Design review of a minibinder against a Marinococcus glutaredoxin domain-containing protein

The binder covered a surface of this Marinococcus glutaredoxin domain-containing protein made up of a short strand, several loops and parts of two helices. A phenylalanine, a valine and a proline supplied nonpolar area, with serines, asparagines and lysines around them. All structures and binding outcomes described here were predicted by computation, and none was measured in an assay.

Target sequence: MNYEVQIFTQPNCSSCAKVKGWFQENRISYIEKDIVNDPQANQEFGALNEKFVPITIITADDKRHQVVGPNLKKIKTIVTATGISGQSH

Starting binder, 87 residues: SPLKTDELLMVIFDTIAEELEKKYGPLLDAQDVFTSDEIAAIIDEIKKNGGTEKVARKITRKVVDKNRDKILEKLKEKEAEEAAESN

This is the structural model for those sequences.
Amino acid sequence: MNYEVQIFTQPNCSSCAKVKGWFQENRISYIEKDIVNDPQANQEFGALNEKFVPITIITADDKRHQVVGPNLKKIKTIVTATGISGQSH
Amino acid sequence: SPLKTDELLMVIFDTIAEELEKKYGPLLDAQDVFTSDEIAAIIDEIKKNGGTEKVARKITRKVVDKNRDKILEKLKEKEAEEAAESN
């Protein structure tokens, strides 16, 4: 199954850490897009026309899901519905 | 004591989730109802009123309460989407 998780973040962001922590606990890989320290991430964030981080982009089965803010309920719903699962032992 | 913006976001999203589920069921998320601009405006109002967790919860609940008609409209849209996906 092909999927990608991107998380737009910034330094010293506890809500970003909460979202990253959830993916880490579930062994789901993600790409961190630090909008302060990565100019490409900053440019991409600007194109989203959102006002704050975290923003989580989940792409699975050619569908793009955008989660605005630290909404773990919605993240869990999308991960469950798309069948994304962590790395097996 | 006043919270930082990222801490306020957590309180706001948790409060909206609680209020939506309690009053309208589990189908809606904050972003189904409120834009980033609207959430940013809630942050600004909280900060003007002291920026504490208690103020954040109180103001956020008021915003949810005053948007009942919009929420009901969004709920109808979401129910229609879920029904179509189930068929």

In the starting model, the binder's first helix ran from target Cys13, Ser14 and Lys18 across to Phe52 and Pro70. The following loop met target Gln66, Val68, Asn71, Lys73 and Lys74, and the second helix lay against target Glu50, Lys51 and Phe52. Each variant was built on the current lead, initially this starting design, and compared with it. Substitutions always refer to the binder.

1. With D6A/L9M swapped in, the binder ended up weaker in the prediction. In the first helix, Ala6 still touched target Cys13 but lost the aspartate's hydrogen bonds to target Ser14. Met9 kept the leucine's contact with target Phe52 and added Pro70. The lost polar anchor was a plausible cause, although the substitutions were not separated.

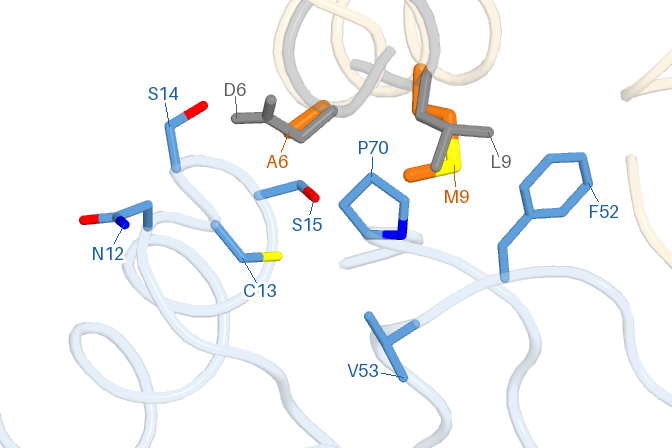
D6A/L9M near target Cys13, Ser14, Phe52 and Pro70, with old side chains gray, new ones orange and target residues blue. Dashes in these pictures mark polar contacts in a single prediction; the description keeps to bonds found in a majority of the models.

2. Once L28A/Q31D was in the sequence, predicted affinity was far lower. Loop residue Gln31 had hydrogen-bonded to the backbone of target Gln66 and Val68 and rested against Val68 and Lys74. Asp31 only grazed that lysine, probably being too short to reach the strand. New links from the Ala28 backbone to target Lys73 and from binder Asp32 to Lys74 did not compensate.

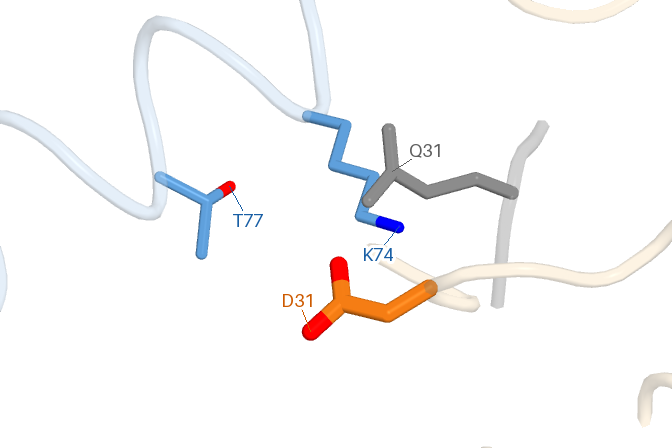
Q31D near target Lys74 and Thr77, with the old binder superimposed on the new pose.

3. Against this target, K4I/D29E was computed to be a much worse binder than the current lead. Loop residue Glu29 kept the aspartate's hydrogen bond to target Asn71 and its contact with Lys74, but lost the salt bridge to that lysine. The extra methylene may have misplaced the charge. Ile4 gave up only a faint touch on target Asn12.

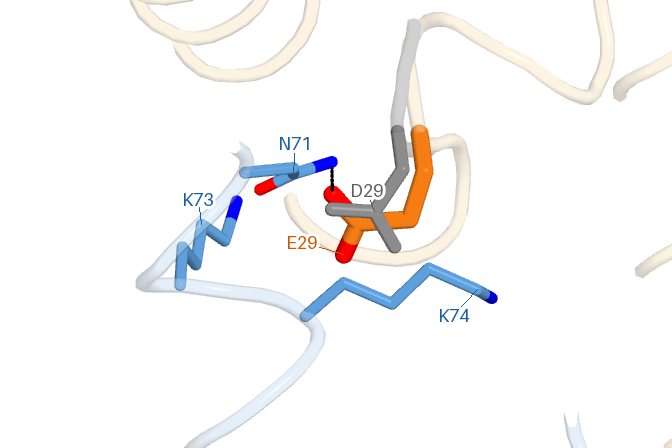
D29E beside target Asn71, Lys73 and Lys74.

4. The L9Y/Q31M variant looked like a worse binder in the model. Tyr9 extended beyond target Phe52 to Gly69 and Pro70, while binder Met10 and Phe13 lost some of their packing, suggesting crowding. Met31 still lay against target Val68 but had no amide to bond with the strand backbone.

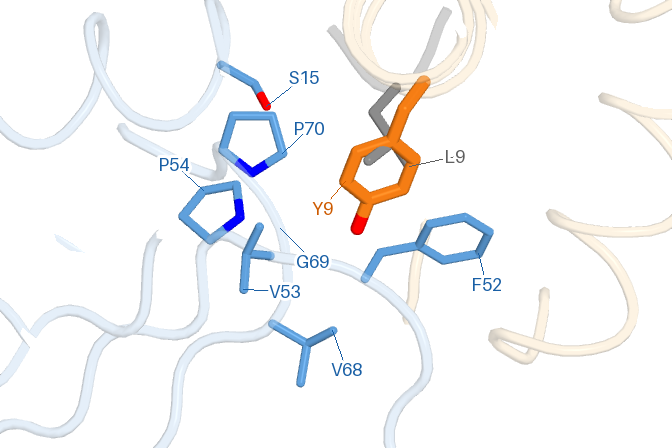
L9Y among target Phe52, Val68, Gly69 and Pro70.

5. I rated M10F/L28F a loss for predicted binding. Met10 had spread over target Ser14, Ser15, Lys18 and Pro70. Phe10 packed against only Lys18 and Pro70, though its backbone bonded to Ser15, and the Phe28 backbone bonded to target Lys73. A rigid ring may have fitted the methionine's site poorly, but either substitution could have been responsible.

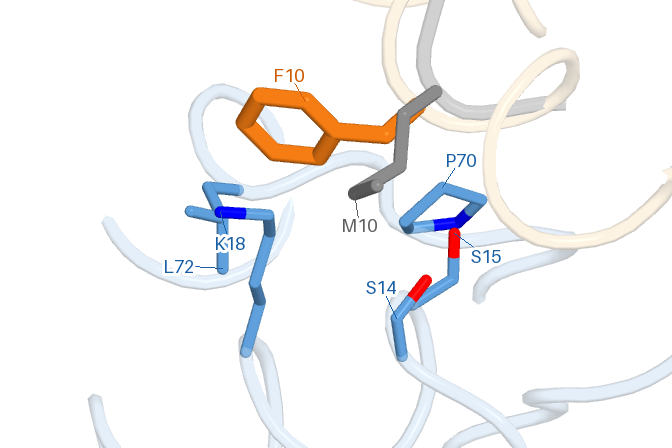
M10F near target Ser14, Ser15, Lys18 and Pro70.

6. The A30S/D37P variant was dropped, with weaker binding predicted. Ser30 turned a marginal loop contact with target Asn71 into a hydrogen bond, while Pro37 replaced a salt bridge to target Lys51 with simple packing. Proline lacks a backbone NH and could have disturbed the second helix, though the contacts did not establish a cause.

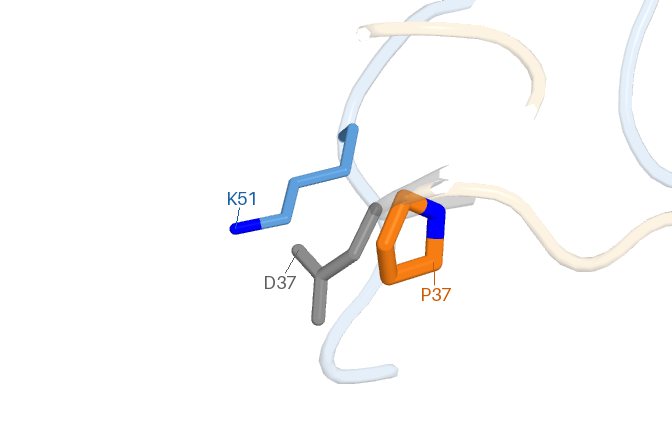
D37P next to target Lys51.

7. Swapping in K4L/D29E gave a far weaker binder in the model. Leu4 made no lasting target contact. Glu29 kept the bond to target Asn71 and touched Lys73 and Lys74, but again lacked the salt bridge. The repeat pointed to aspartate's shorter reach being important, although both variants also removed binder Lys4.

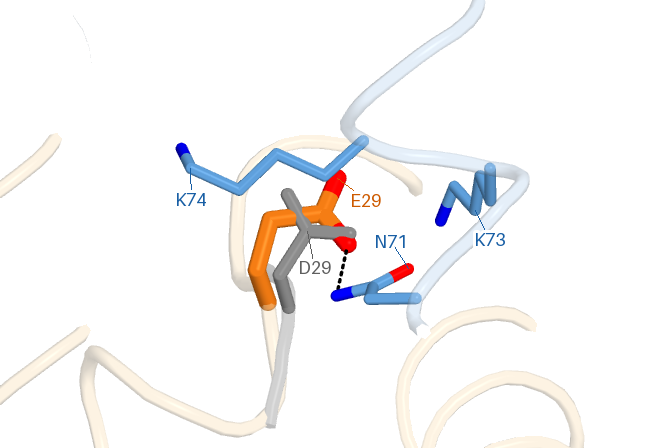
D29E with target Asn71, Lys73 and Lys74.

8. With Q31Y/S36H in place, computed affinity was much lower. No reliable pose emerged, so the new contacts could not be read. Gln31 had bonded to the target's strand, and Ser36, in the second helix, had bonded to target Glu50 while fitting against Lys51 and Phe52. Rings may have been too bulky for one or both sites.

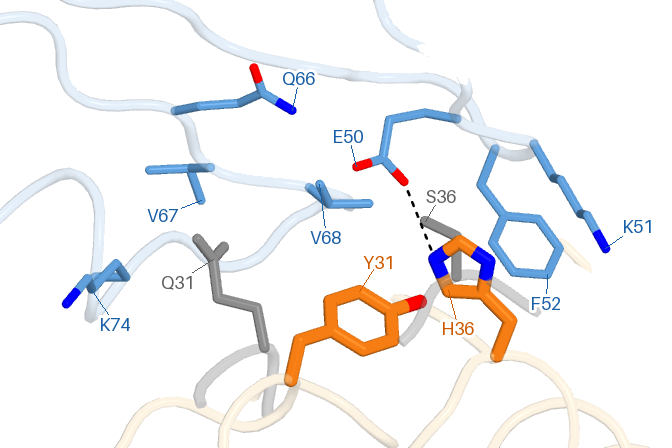
Q31Y/S36H with target Glu50, Lys51, Phe52, Gln66 and Val68.

9. D37L was predicted to bind the target about as well as the current lead, which was retained. Leu37 lost the salt bridge and only brushed target Lys51, while binder Ala40 came to rest against that lysine. The charge pair appeared dispensable, perhaps because water competes well for such groups.

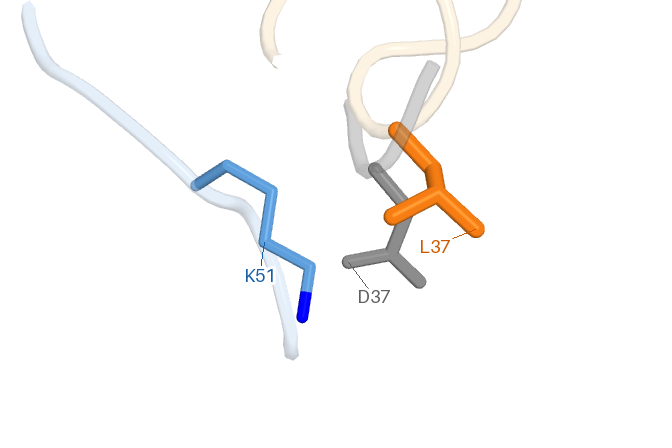
D37L beside target Lys51.

10. The modelled L9H/I39Y variant looked like a far worse binder. His9 still met target Phe52, but with a more polar ring in place of leucine. In the second helix, Tyr39 barely reached the phenylalanine that Ile39 had packed against, and binder Phe13 lost it too. The nonpolar enclosure of Phe52 seemed to have loosened, despite a new contact from binder Ala40.

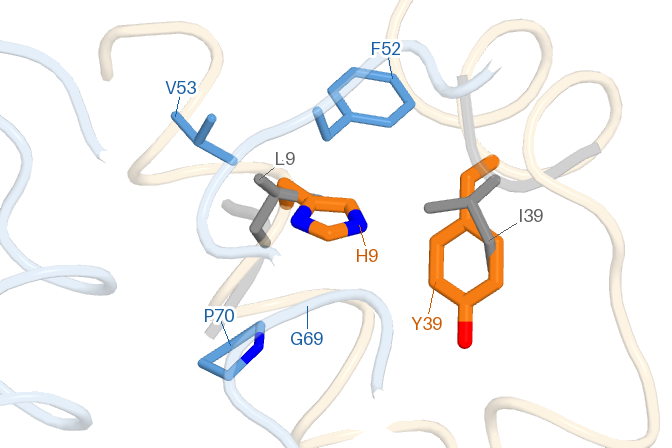
L9H/I39Y around target Phe52, Val53, Gly69 and Pro70.

11. I counted E7M/I39Q as a large loss in predicted binding. Position 7 hardly touched target Ser14 before or after. Gln39 only skimmed target Phe52 and Val68, and binder Phe13 and Ser36 lost Phe52 as other residues moved onto it. An amide was probably a poor replacement for isoleucine against that ring.

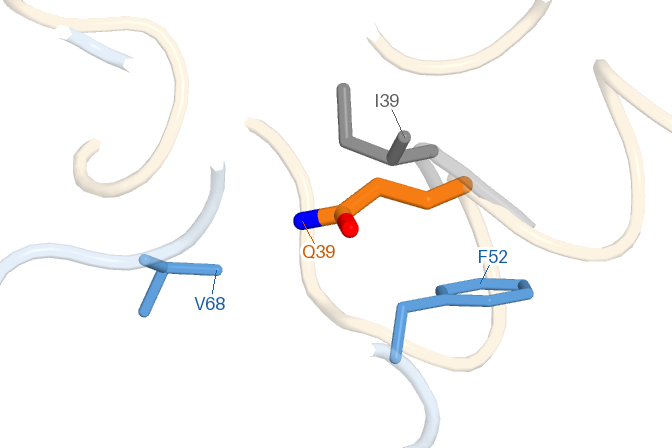
I39Q near target Phe52 and Val68.

12. The M10T/Q31L variant was also dropped, being computed to bind far worse. Thr10 retained only target Lys18 from the methionine's broad footprint. Leu31 touched target Val68 but could not hydrogen-bond to the strand. Reduced packing and lost polar pairing could both have contributed.

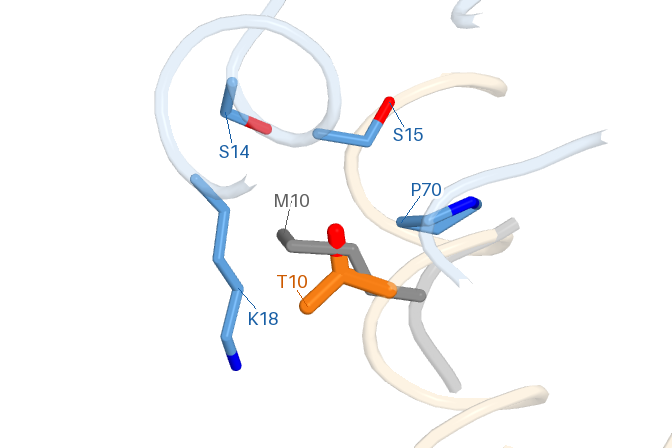
M10T near target Ser14, Ser15, Lys18 and Pro70.

13. Swapping in L9G alone left a much weaker predicted binder. Gly9 had no steady target contact where leucine had covered target Phe52, and binder Met10 slipped off target Ser14. The leucine clearly mattered in the model, probably both for burying the ring and for supporting the helix, which glycine tends to destabilize.

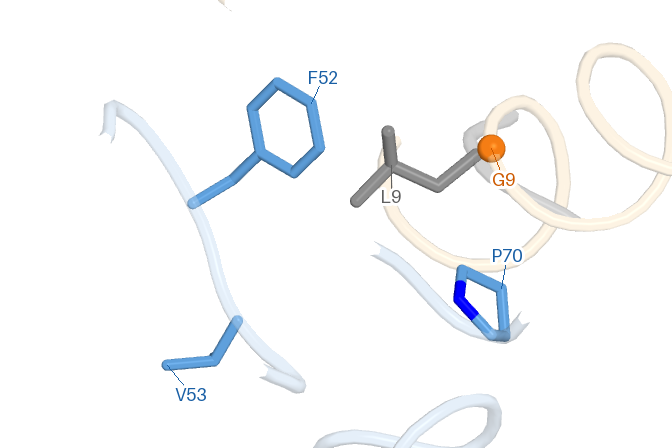
L9G near target Phe52, Val53 and Pro70.

14. Once S36G was introduced, expected affinity was lower. Gly36 lost the serine's hydrogen bond to target Glu50 and kept only faint contact with Glu50, Lys51 and Phe52. A small hydroxyl side chain seemed to suit this spot, although added flexibility could also have cost something.

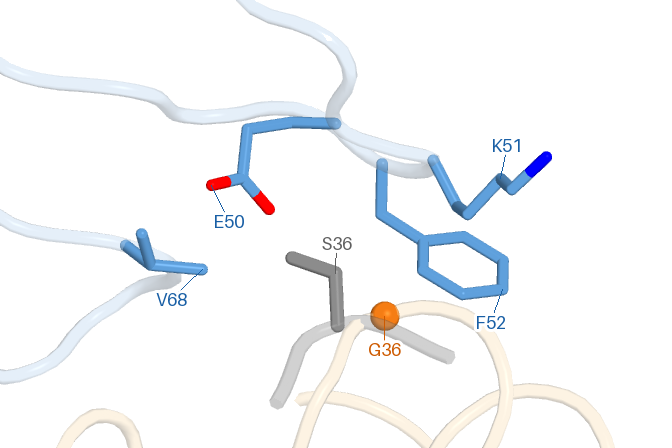
S36G beside target Glu50, Lys51 and Phe52.

15. A40V was predicted to bind the target better and became the current lead. In the second helix, Ala40 had scarcely reached target Lys51, whereas Val40 packed against both Lys51 and Phe52. Binder Ser36 also gained a bond to the Lys51 backbone, and Asp37 packed against that lysine. The added methyl groups probably filled spare room beside the ring.

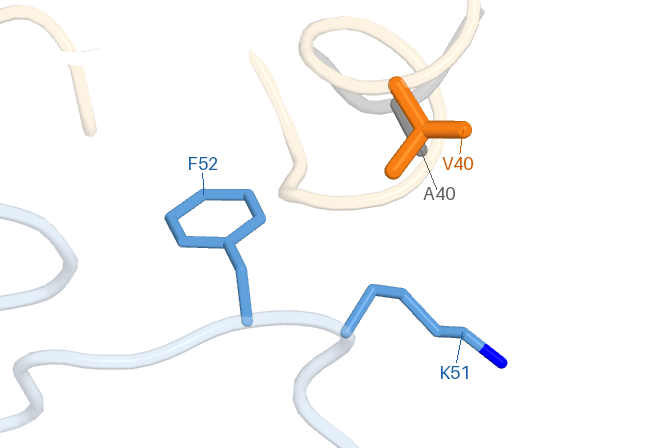
A40V against target Lys51 and Phe52.

16. In the model, D37I looked neither better nor worse than the current lead, so it was not adopted. Ile37 kept the packing against target Lys51 without the salt bridge. Together with the leucine result, this suggested that position 37 did not need a charge.

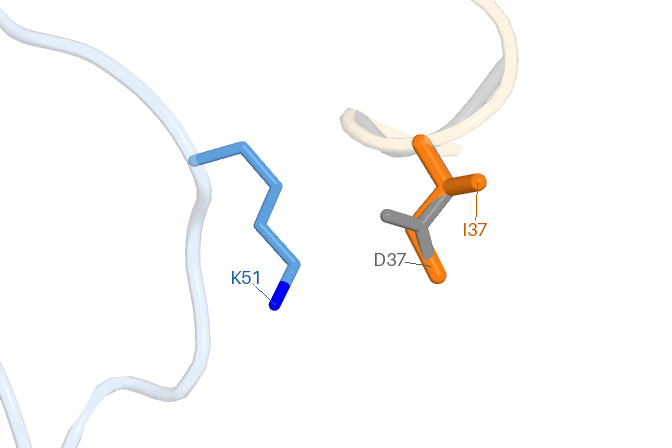
D37I next to target Lys51.

17. I judged M10I/F13Y a win for predicted binding, and it joined Val40 in the current lead. Ile10 kept target Ser15 and Lys18 and traded Pro70 for Ser14. Tyr13 kept target Phe52, Gly69 and Pro70, added Asn71, and exchanged packing on Val68 for a hydrogen bond to its backbone. Binder Asp29 also settled against target Asn71 and Lys73. Either substitution could have improved the first helix's fit.

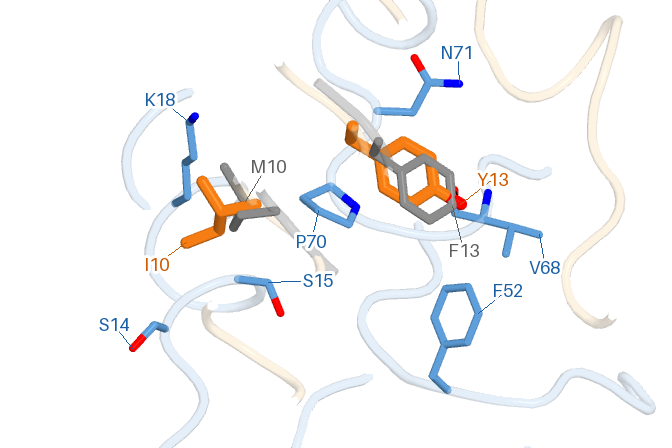
M10I/F13Y among target Ser14, Ser15, Lys18, Phe52, Val68, Pro70 and Asn71.

18. The Y13F/K58R variant brought no predicted gain or loss and was not adopted. Phe13 kept the tyrosine's packing but lost the bond to the target Val68 backbone. Position 58, in the third helix, made no steady target contact with either side chain. The hydroxyl therefore seemed optional, hinting that Ile10 lay behind the preceding gain, although K58R prevented a clean comparison.

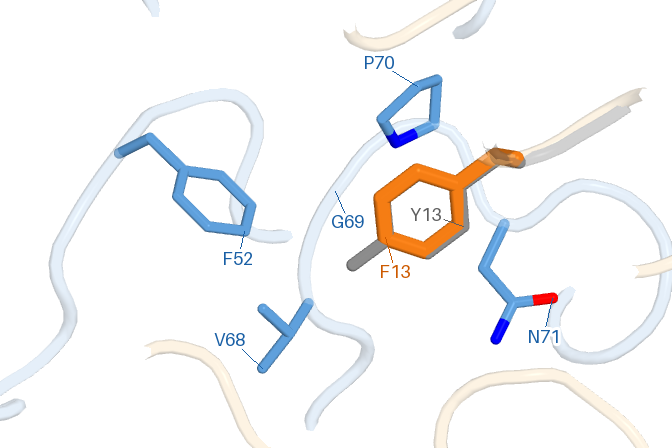
Y13F among target Phe52, Val68, Gly69, Pro70 and Asn71.

The best design overall was variant 17, carrying M10I/F13Y/A40V. It was predicted to bind far better than the starting design, and its interface was modelled with confidence.

Final binder: SPLKTDELLIVIYDTIAEELEKKYGPLLDAQDVFTSDEIVAIIDEIKKNGGTEKVARKITRKVVDKNRDKILEKLKEKEAEEAAESN

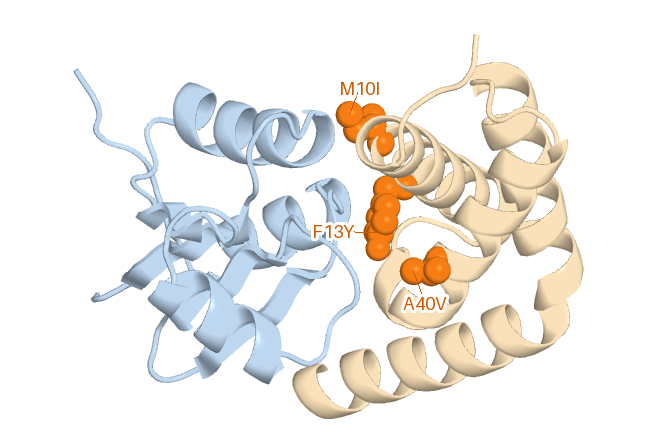
The final complex, with the target pale blue, the binder pale orange and side chains that differ from the start shown as orange spheres.

The predictions favored surrounding target Phe52 with nonpolar binder side chains: leucine at 9, an aromatic ring at 13, isoleucine at 39 and valine at 40. Single substitutions supported Leu9 and Val40 most directly. Tyrosine and phenylalanine both served at 13, and isoleucine at 10 accompanied a gain while covering target Ser14, Ser15 and Lys18.

Around that core, the models favored polar side chains of the right length: binder Asp6 for target Ser14, Asp29 for Asn71 and Lys74, Gln31 for the backbone of Gln66 and Val68, and Ser36 for Glu50. Apart from Ser36, that evidence came from paired substitutions. Position 37 accepted aspartate, leucine or isoleucine. The predictions argued against glycine at 9 or 36 and, less directly, against glutamate at 29, any tested replacement of Gln31, polar or bulky residues at 39, phenylalanine or threonine at 10, and proline at 37.